Nanobody variants against a helicase ATP-binding domain

A helical arginine stood out in the site, its positive charge set between a glycine-rich loop and a largely nonpolar patch. It belonged to the target, a helicase ATP-binding domain-containing protein from Eumetazoa. All structures and binding outcomes here were computed predictions, untested by experiment.

Target sequence: MWPTVLSGFDVIGIAQTGTGKTLSFLLPIFVHLDNQPIPSSQRKGPGCLILSPTRELALQIHSEVKKYRYKKMKSVCLYGGGDRKMQVDSVLEGVDIIIATPGRLNDLVCDNVVKLKTITFVVLDEADRMLDMGFEPQIKIVLNSVRPDRQTVMTSATWPQGVRRMAESYTKDPFLIVIGSLDLTACSTVTQVVEVIRDEEKQTRVTI

Starting nanobody, 112 residues: EVQLVESGGGLVQAGGSLRLSCVASGITIGGRFIAWYRQPPGNERDWVATIHGEETWYADSVKGRFTVSRDNAKNTLYLQMNSLEPEDTATYYCWDSFDDIWGQGTLVTVSS

The predicted pose of the binder on its target:
Amino acid sequence: MWPTVLSGFDVIGIAQTGTGKTLSFLLPIFVHLDNQPIPSSQRKGPGCLILSPTRELALQIHSEVKKYRYKKMKSVCLYGGGDRKMQVDSVLEGVDIIIATPGRLNDLVCDNVVKLKTITFVVLDEADRMLDMGFEPQIKIVLNSVRPDRQTVMTSATWPQGVRRMAESYTKDPFLIVIGSLDLTACSTVTQVVEVIRDEEKQTRVTI
Amino acid sequence: EVQLVESGGGLVQAGGSLRLSCVASGITIGGRFIAWYRQPPGNERDWVATIHGEETWYADSVKGRFTVSRDNAKNTLYLQMNSLEPEDTATYYCWDSFDDIWGQGTLVTVSS
């Protein structure tokens, strides 16, 4: 996952929940933001958006982002049920990375607190879960406001038709990376990463 | 504070209809993503329908049978449920996505 994400391609990662999926896209985000034509210090708004299905997962991702202490990069977690005023104040102070649940993000976009036009990197984390929880309408509204030349990473535990339709709608010529089996094997190991590409298409991108 | 209060649940025969209401206080539901969910006995909560502005979305299992609507003057969300089946038996919840607020639920039981 890291080599293809670091190369700037759209990526769809299929991996069991509870694996190191968060780590697989965090380092590429920092590299991506550093490599943009407009330096992060001069960007007027956030550069990265990470959408997550739940408050708990969004907070976990935010905690991981903060552990790297990647110098000048500021992050915020936006979620329903939290202190809205504090979240607004944090955004207005300036942020580079937004981690959000779809509902609160749409709230703050509608209020012109969050502006999405500077976003160049998007993560749709646990896309199958977001679909099962009925978030696709909210995701669609957000992504229609993000520039189409963005890099998009999707993660999912499963690859049902609904997730495939999301990938077709929101990614461009993505690489599909499958880690482990797609069966319902309960896997407690989070550090094992297996990249699977068809032999005859080792340099071929997946088109959905 | 923000509250969502569901009502209109009850016992209904298969093939029947019910209309659920969700009255909101402390927020104005217009302009928000507001949704219906249901929790069948012994199962997880499933998404049913969402409304935002003039647009509506439905889970495949209810499409064509259920209709979500909103009355902004009454600050109320509705779920019209037609052609009810025993599989529709669940506690129905409304949910405000902006603030992540759930109602207390209203029980719908569909008998065969």

Numbering ran sequentially along each chain, without an antibody scheme. At the start, binder Asp99 in the CDR3 loop formed a salt bridge with that arginine, Arg104, while binder Phe98 lay against target Asn106 and Asp107. Binder Phe33, Tyr37, Trp47, Trp57 and Trp95 covered the patch from target Met133 to Ile141. Each variant was made from the best design so far, called the template.

After His52Ile and Asp99Glu, the binder was predicted to hold the target more tightly than the starting design did. Binder His52 in CDR2 had lacked a steady contact, whereas Ile52 rested against target Pro137 and Ile141, a plausible nonpolar match. Binder Thr50 also reached Pro137 as Phe33 left it. The longer Glu99 kept the salt bridge to target Arg104 and the backbone hydrogen bond with Gly81, still near the like-charged Asp107. Both changes entered the template, their separate effects unknown.

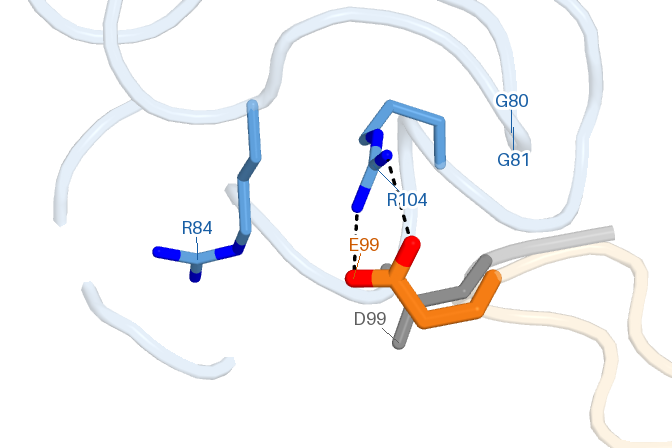
Binder Asp99Glu, with the old side chain gray, the new one orange, and target Gly80, Gly81, Arg84 and Arg104 blue. Here and below, any dashes link polar atoms that lie close in one sampled model; the discussion ignores those that don't recur across predictions.

With Thr28Asp, Glu54Asp and Glu55Gln, the modelled hold on the target tightened. Binder positions 28 and 54 had no lasting contact before or after. Position 55 gave up a salt bridge to target Lys140 and only grazed Ile141. These contacts did not explain the gain. All three changes were carried forward.

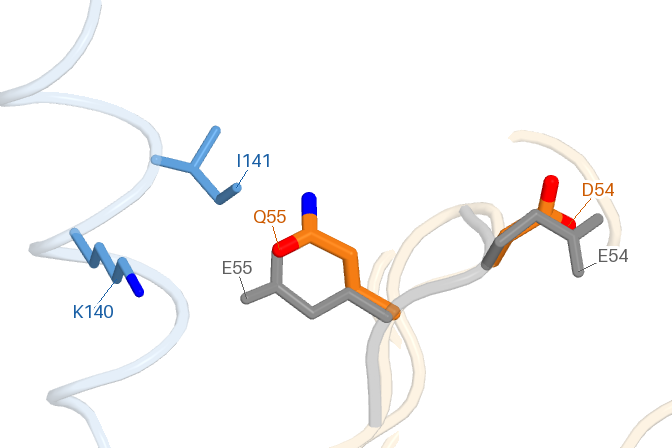
Binder Glu55Gln and Glu54Asp with target Lys140 and Ile141.

Under Asp28Thr, Ile52His and Glu99Asp, predicted affinity went down sharply. Binder His52 lost the packing against target Pro137 and Ile141, and Thr50 also left Pro137. Binder Phe33 exchanged target Cys110 for Gln138. Position 99 kept its contacts and position 28 still had none, so lost nonpolar packing was a likely, though unisolated, cause. The template stayed.

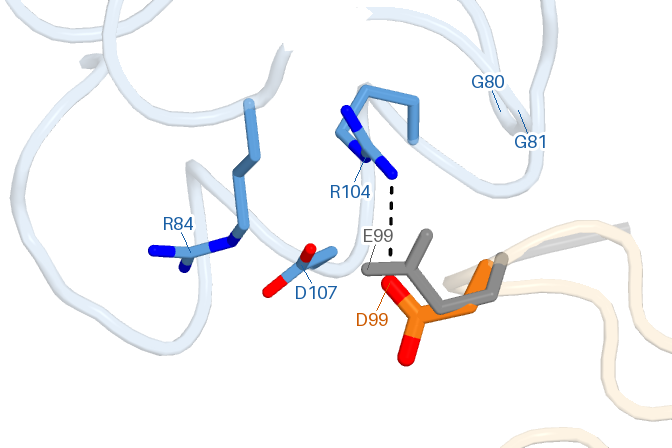
Binder Glu99Asp with target Gly81, Arg104 and Asp107.

Together, Ser97Thr and Phe98Met were computed to be strongly unfavorable for binding. Binder Ser97 had only brushed the target, while Thr97 met target Phe135 and hydrogen-bonded to Gln138. Binder Met98 kept the phenylalanine's partners and added target Gly103, though binder Phe33 lost target Cys110. The added contacts did not account for the decline; perhaps a flexible chain replaced a flat ring poorly. Neither change was kept.

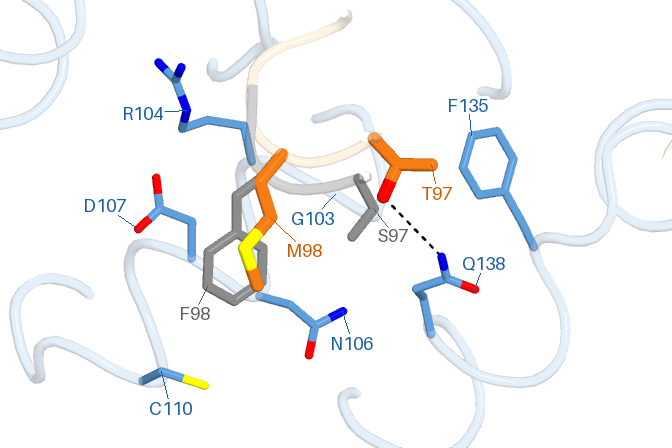
Binder Phe98Met and Ser97Thr with target Asn106, Asp107, Phe135 and Gln138.

After Gly31Ser, Phe33Leu and Ser97Gly, the binder was expected to hold on about as tightly as the template. In CDR1, the smaller Leu33 kept target Asn106 but traded Cys110 and Ile141 for Gln138. Binder Gly97 lost a faint touch on Gln138, Ser31 found no steady partner, and Ile52 slipped off target Pro137. Gains and losses may have cancelled, and the template remained.

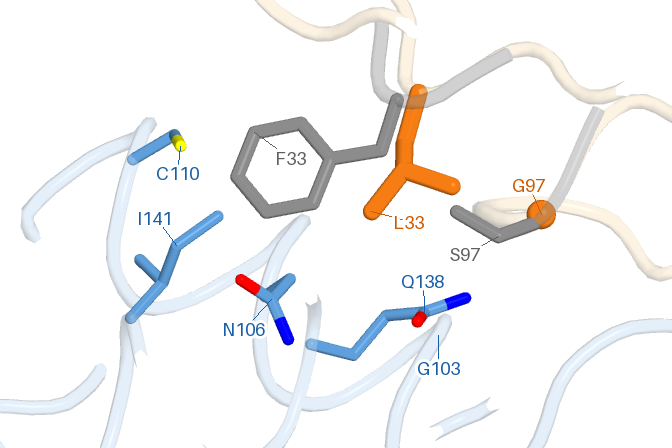
Binder Phe33Leu and Ser97Gly with target Asn106, Cys110, Gln138 and Ile141.

With Gly30Asp, Phe33Leu and Ser97Gly, the predicted hold tightened. Binder Leu33 now sat against target Gly103 and Gln138, Ile52 also reached Gln138, and Gly97 skimmed Gly103 and Arg104. This variant differed from the previous one only in having Asp30 and retaining Gly31. Since Asp30 made no stable target contact, an indirect effect on CDR1 shape or charge seemed possible. The variant became the template.

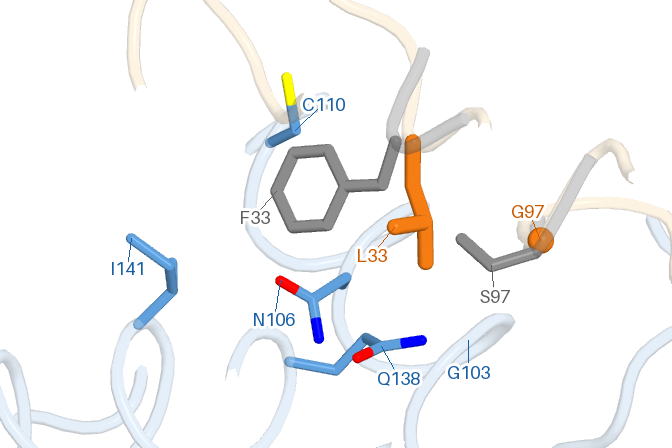
Binder Phe33Leu and Ser97Gly with target Gly103, Asn106 and Gln138.

Under Trp57Tyr, Gly97Ser and Phe98Tyr, computed affinity fell steeply. The binder could not be placed reliably, so its new contacts were unknown. In the template, Trp57 covered target Pro137 and Ile141, and Gly97 and Phe98 lay along the Arg104 helix. A smaller ring at 57 or added hydroxyls in CDR3 could have disturbed that fit. The changes were dropped.

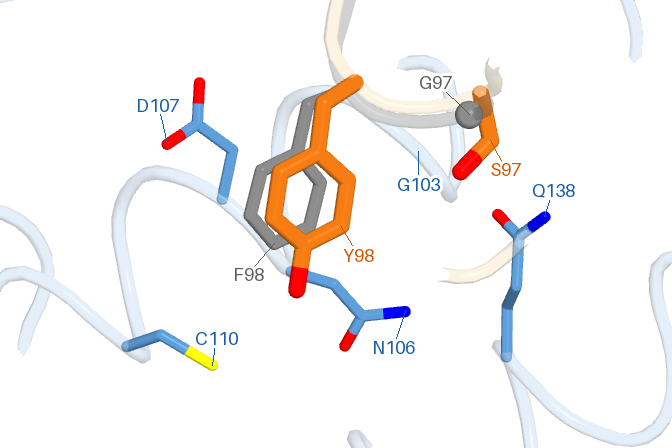
Binder Phe98Tyr and Gly97Ser with target Gly103, Asn106 and Asp107.

The combination of Leu33Phe, Gly97Ser and Glu99Asp was predicted to be highly unfavorable. Binder Phe33 spread over target Asn106, Cys110, Gln138 and Ile141 but left Gly103. Binder Ser97 added a glancing touch on Gln138, and Asp99 kept the glutamate's partners. Elsewhere, binder Trp47 lost target Pro137 and Ile52 lost Gln138, suggesting that the changes shifted neighboring packing. The template was retained.

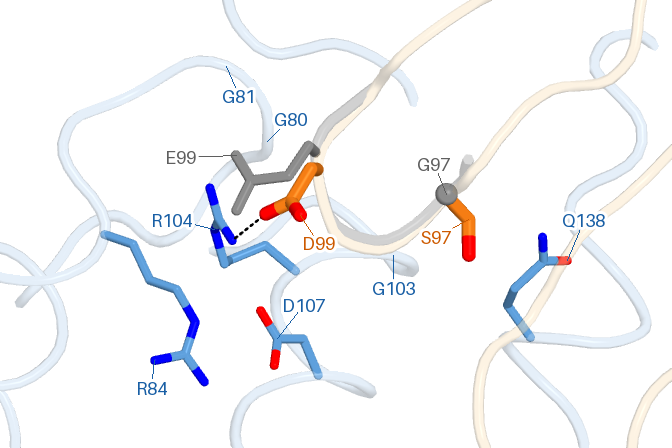
Binder Glu99Asp and Gly97Ser with target Gly81, Gly103, Arg104 and Gln138.

After Gly31Asn and Gly97Ser, the binder was modelled as holding on far more loosely than the template. No dependable bound structure emerged. Binder Gly31 had just reached target Cys110, and Gly97 had skimmed Gly103 and Arg104. Either glycine may have allowed a close approach or backbone shape that a side chain hindered. Both glycines stayed.

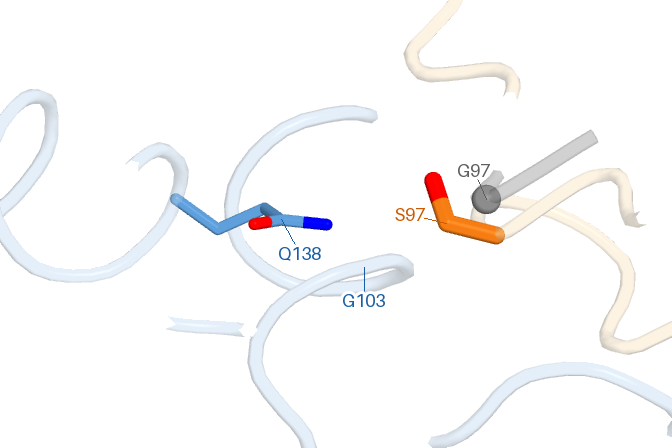
Binder Gly97Ser with target Gly103 and Gln138.

With Leu33Met, Trp57Tyr and Phe98Tyr, the expected hold loosened greatly. Binder Met33 kept the leucine's partners, and Tyr98 added a hydrogen bond to target Asn106. However, binder Tyr57 retained target Pro137 without reaching Ile141, and Thr50 lost Pro137. Thinner coverage of the nonpolar patch may have outweighed the new bond. The variant was set aside.

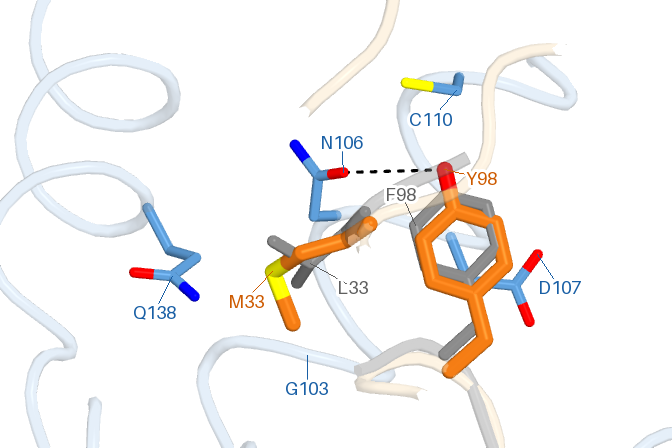
Binder Phe98Tyr and Leu33Met with target Gly103, Asn106, Asp107 and Gln138.

Under Trp95Phe, Gly97Ile and Phe98Gln, predicted affinity dropped a long way. The complex was too uncertain to read. The changes shrank the binder ring that had met target Phe135, put a branched side chain beside target Gly103, and removed the ring lying on Asn106 and Asp107. Any of these could have unseated CDR3, and none was adopted.

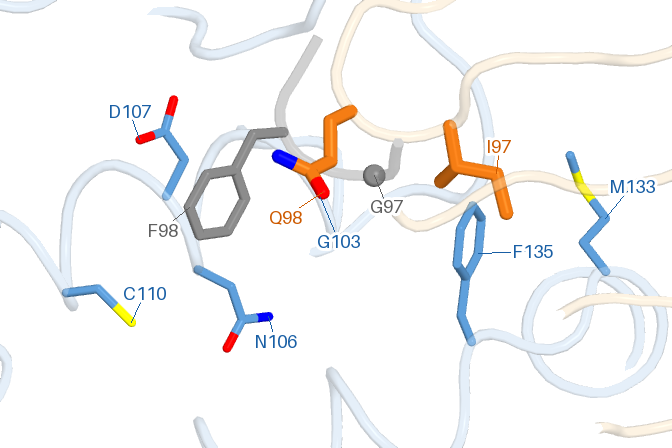
Binder Phe98Gln and Gly97Ile with target Gly103, Asn106, Asp107 and Phe135.

As a set, Ile52Leu, Trp57Met and Glu99Gln were very unfavorable for modelled binding. No trustworthy placement was found. Neutral glutamine could not preserve the salt bridge from binder Glu99 to target Arg104, and methionine lacked the broad face that Trp57 had offered target Pro137 and Ile141. Leucine also altered the branching beside target Gln138. The causes could not be separated, and the template stood.

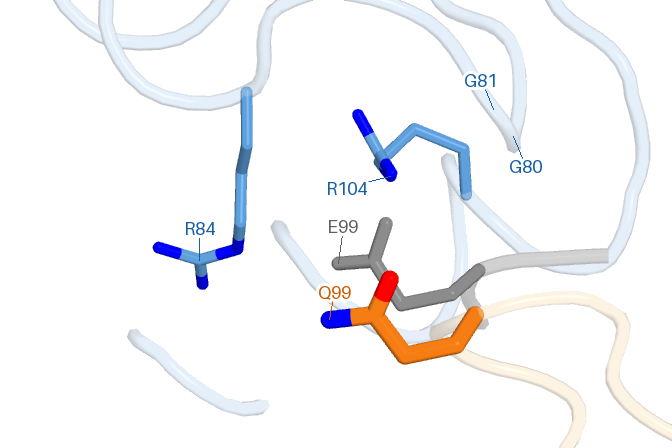
Binder Glu99Gln with target Gly80, Gly81, Arg84 and Arg104.

After Ile52Leu, Phe98His and Glu99Asp, the binder was predicted to grip much more loosely than the template. Its position on the target was unresolved. Aspartate at binder position 99 had reached target Arg104 in earlier designs, though it might have done so less well. The more polar ring beside target Asn106 and Asp107, or the reshaped side chain at Gln138, could also have contributed. Nothing was carried forward.

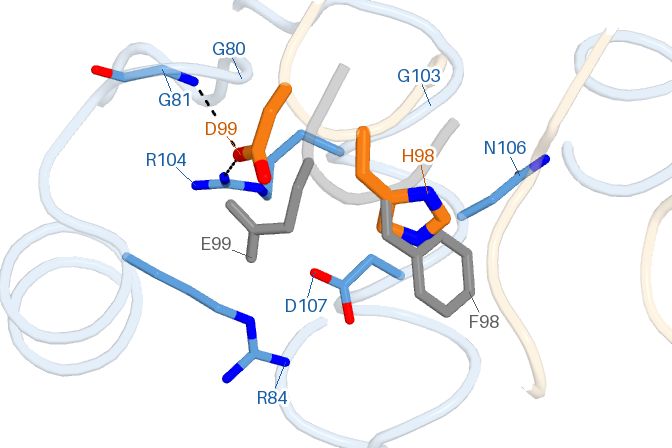
Binder Phe98His and Glu99Asp with target Gly81, Arg104, Asn106 and Asp107.

With Gly31Leu, Leu33Tyr and Phe98Tyr, the computed hold weakened severely. All three changes enlarged binder residues that had faced the target helix running through Gly103, Asn106 and Cys110. Crowding was a reasonable guess, but no reliable structure was available to check it. The template was unchanged.

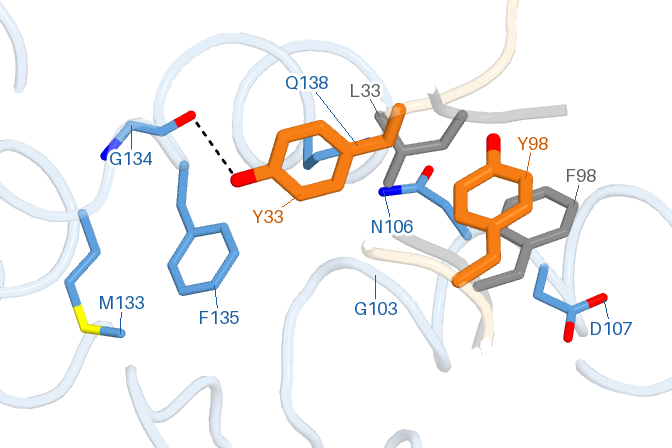
Binder Phe98Tyr and Leu33Tyr with target Gly103, Asn106, Asp107 and Gln138.

Under Leu33Asn and Trp95Ile, expected affinity went far down. New contacts could not be assigned. Binder Leu33 had fitted against target Gly103 and Gln138, and Trp95 against Phe135. A polar amide and a much smaller aliphatic side chain probably supplied less of the nonpolar surface needed there. Both changes were discarded.

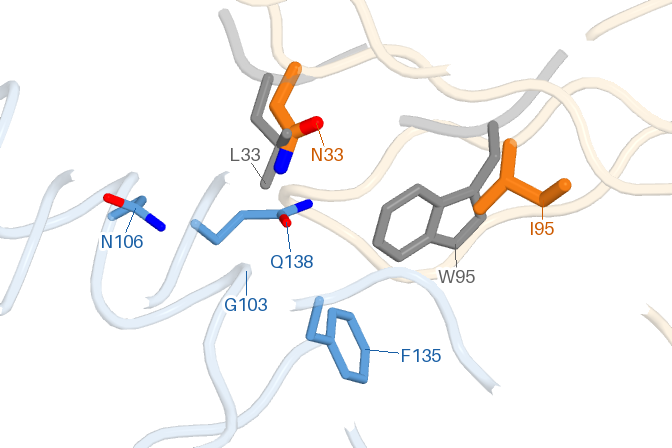
Binder Leu33Asn and Trp95Ile with target Gly103, Phe135 and Gln138.

The best design overall was the sixth variant, carrying Thr28Asp, Gly30Asp, Phe33Leu, His52Ile, Glu54Asp, Glu55Gln, Ser97Gly and Asp99Glu. It was predicted to bind far better than the starting nanobody, with a confidently modelled interface.

Final sequence: EVQLVESGGGLVQAGGSLRLSCVASGIDIDGRLIAWYRQPPGNERDWVATIIGDQTWYADSVKGRFTVSRDNAKNTLYLQMNSLEPEDTATYYCWDGFEDIWGQGTLVTVSS

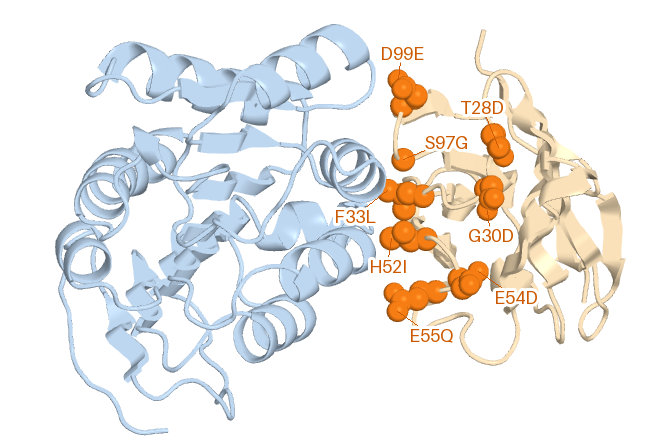
The whole final complex, with the target pale blue, the binder pale orange, and side chains that differ from the start as orange spheres.

Around target Arg104, the predictions favored an acidic binder residue at 99, preferably glutamate, beside phenylalanine at 98, whose backbone hydrogen-bonded to the arginine. They favored glycine at binder position 97 together with leucine at 33, near target Gly103, in a design that also had Asp30 and Gly31. On the nonpolar patch they favored broad rings and compact packing: binder Trp95 on target Phe135, Trp57 on Pro137 and Ile141, Trp47 and Thr50 on Pro137, and Ile52 on Gln138. Binder Tyr37, hydrogen-bonded to the target Met133 backbone, and Asp100, against Gly80, were never varied.

The predictions disfavored variants that shrank binder Trp57 or Trp95, replaced Phe98 or Ile52, removed the charge at 99, or added side chains at 31 or 97 of the best design. Extra hydrogen bonds did not rescue such variants. Because every change came in a group, these preferences applied most firmly to the combinations tried.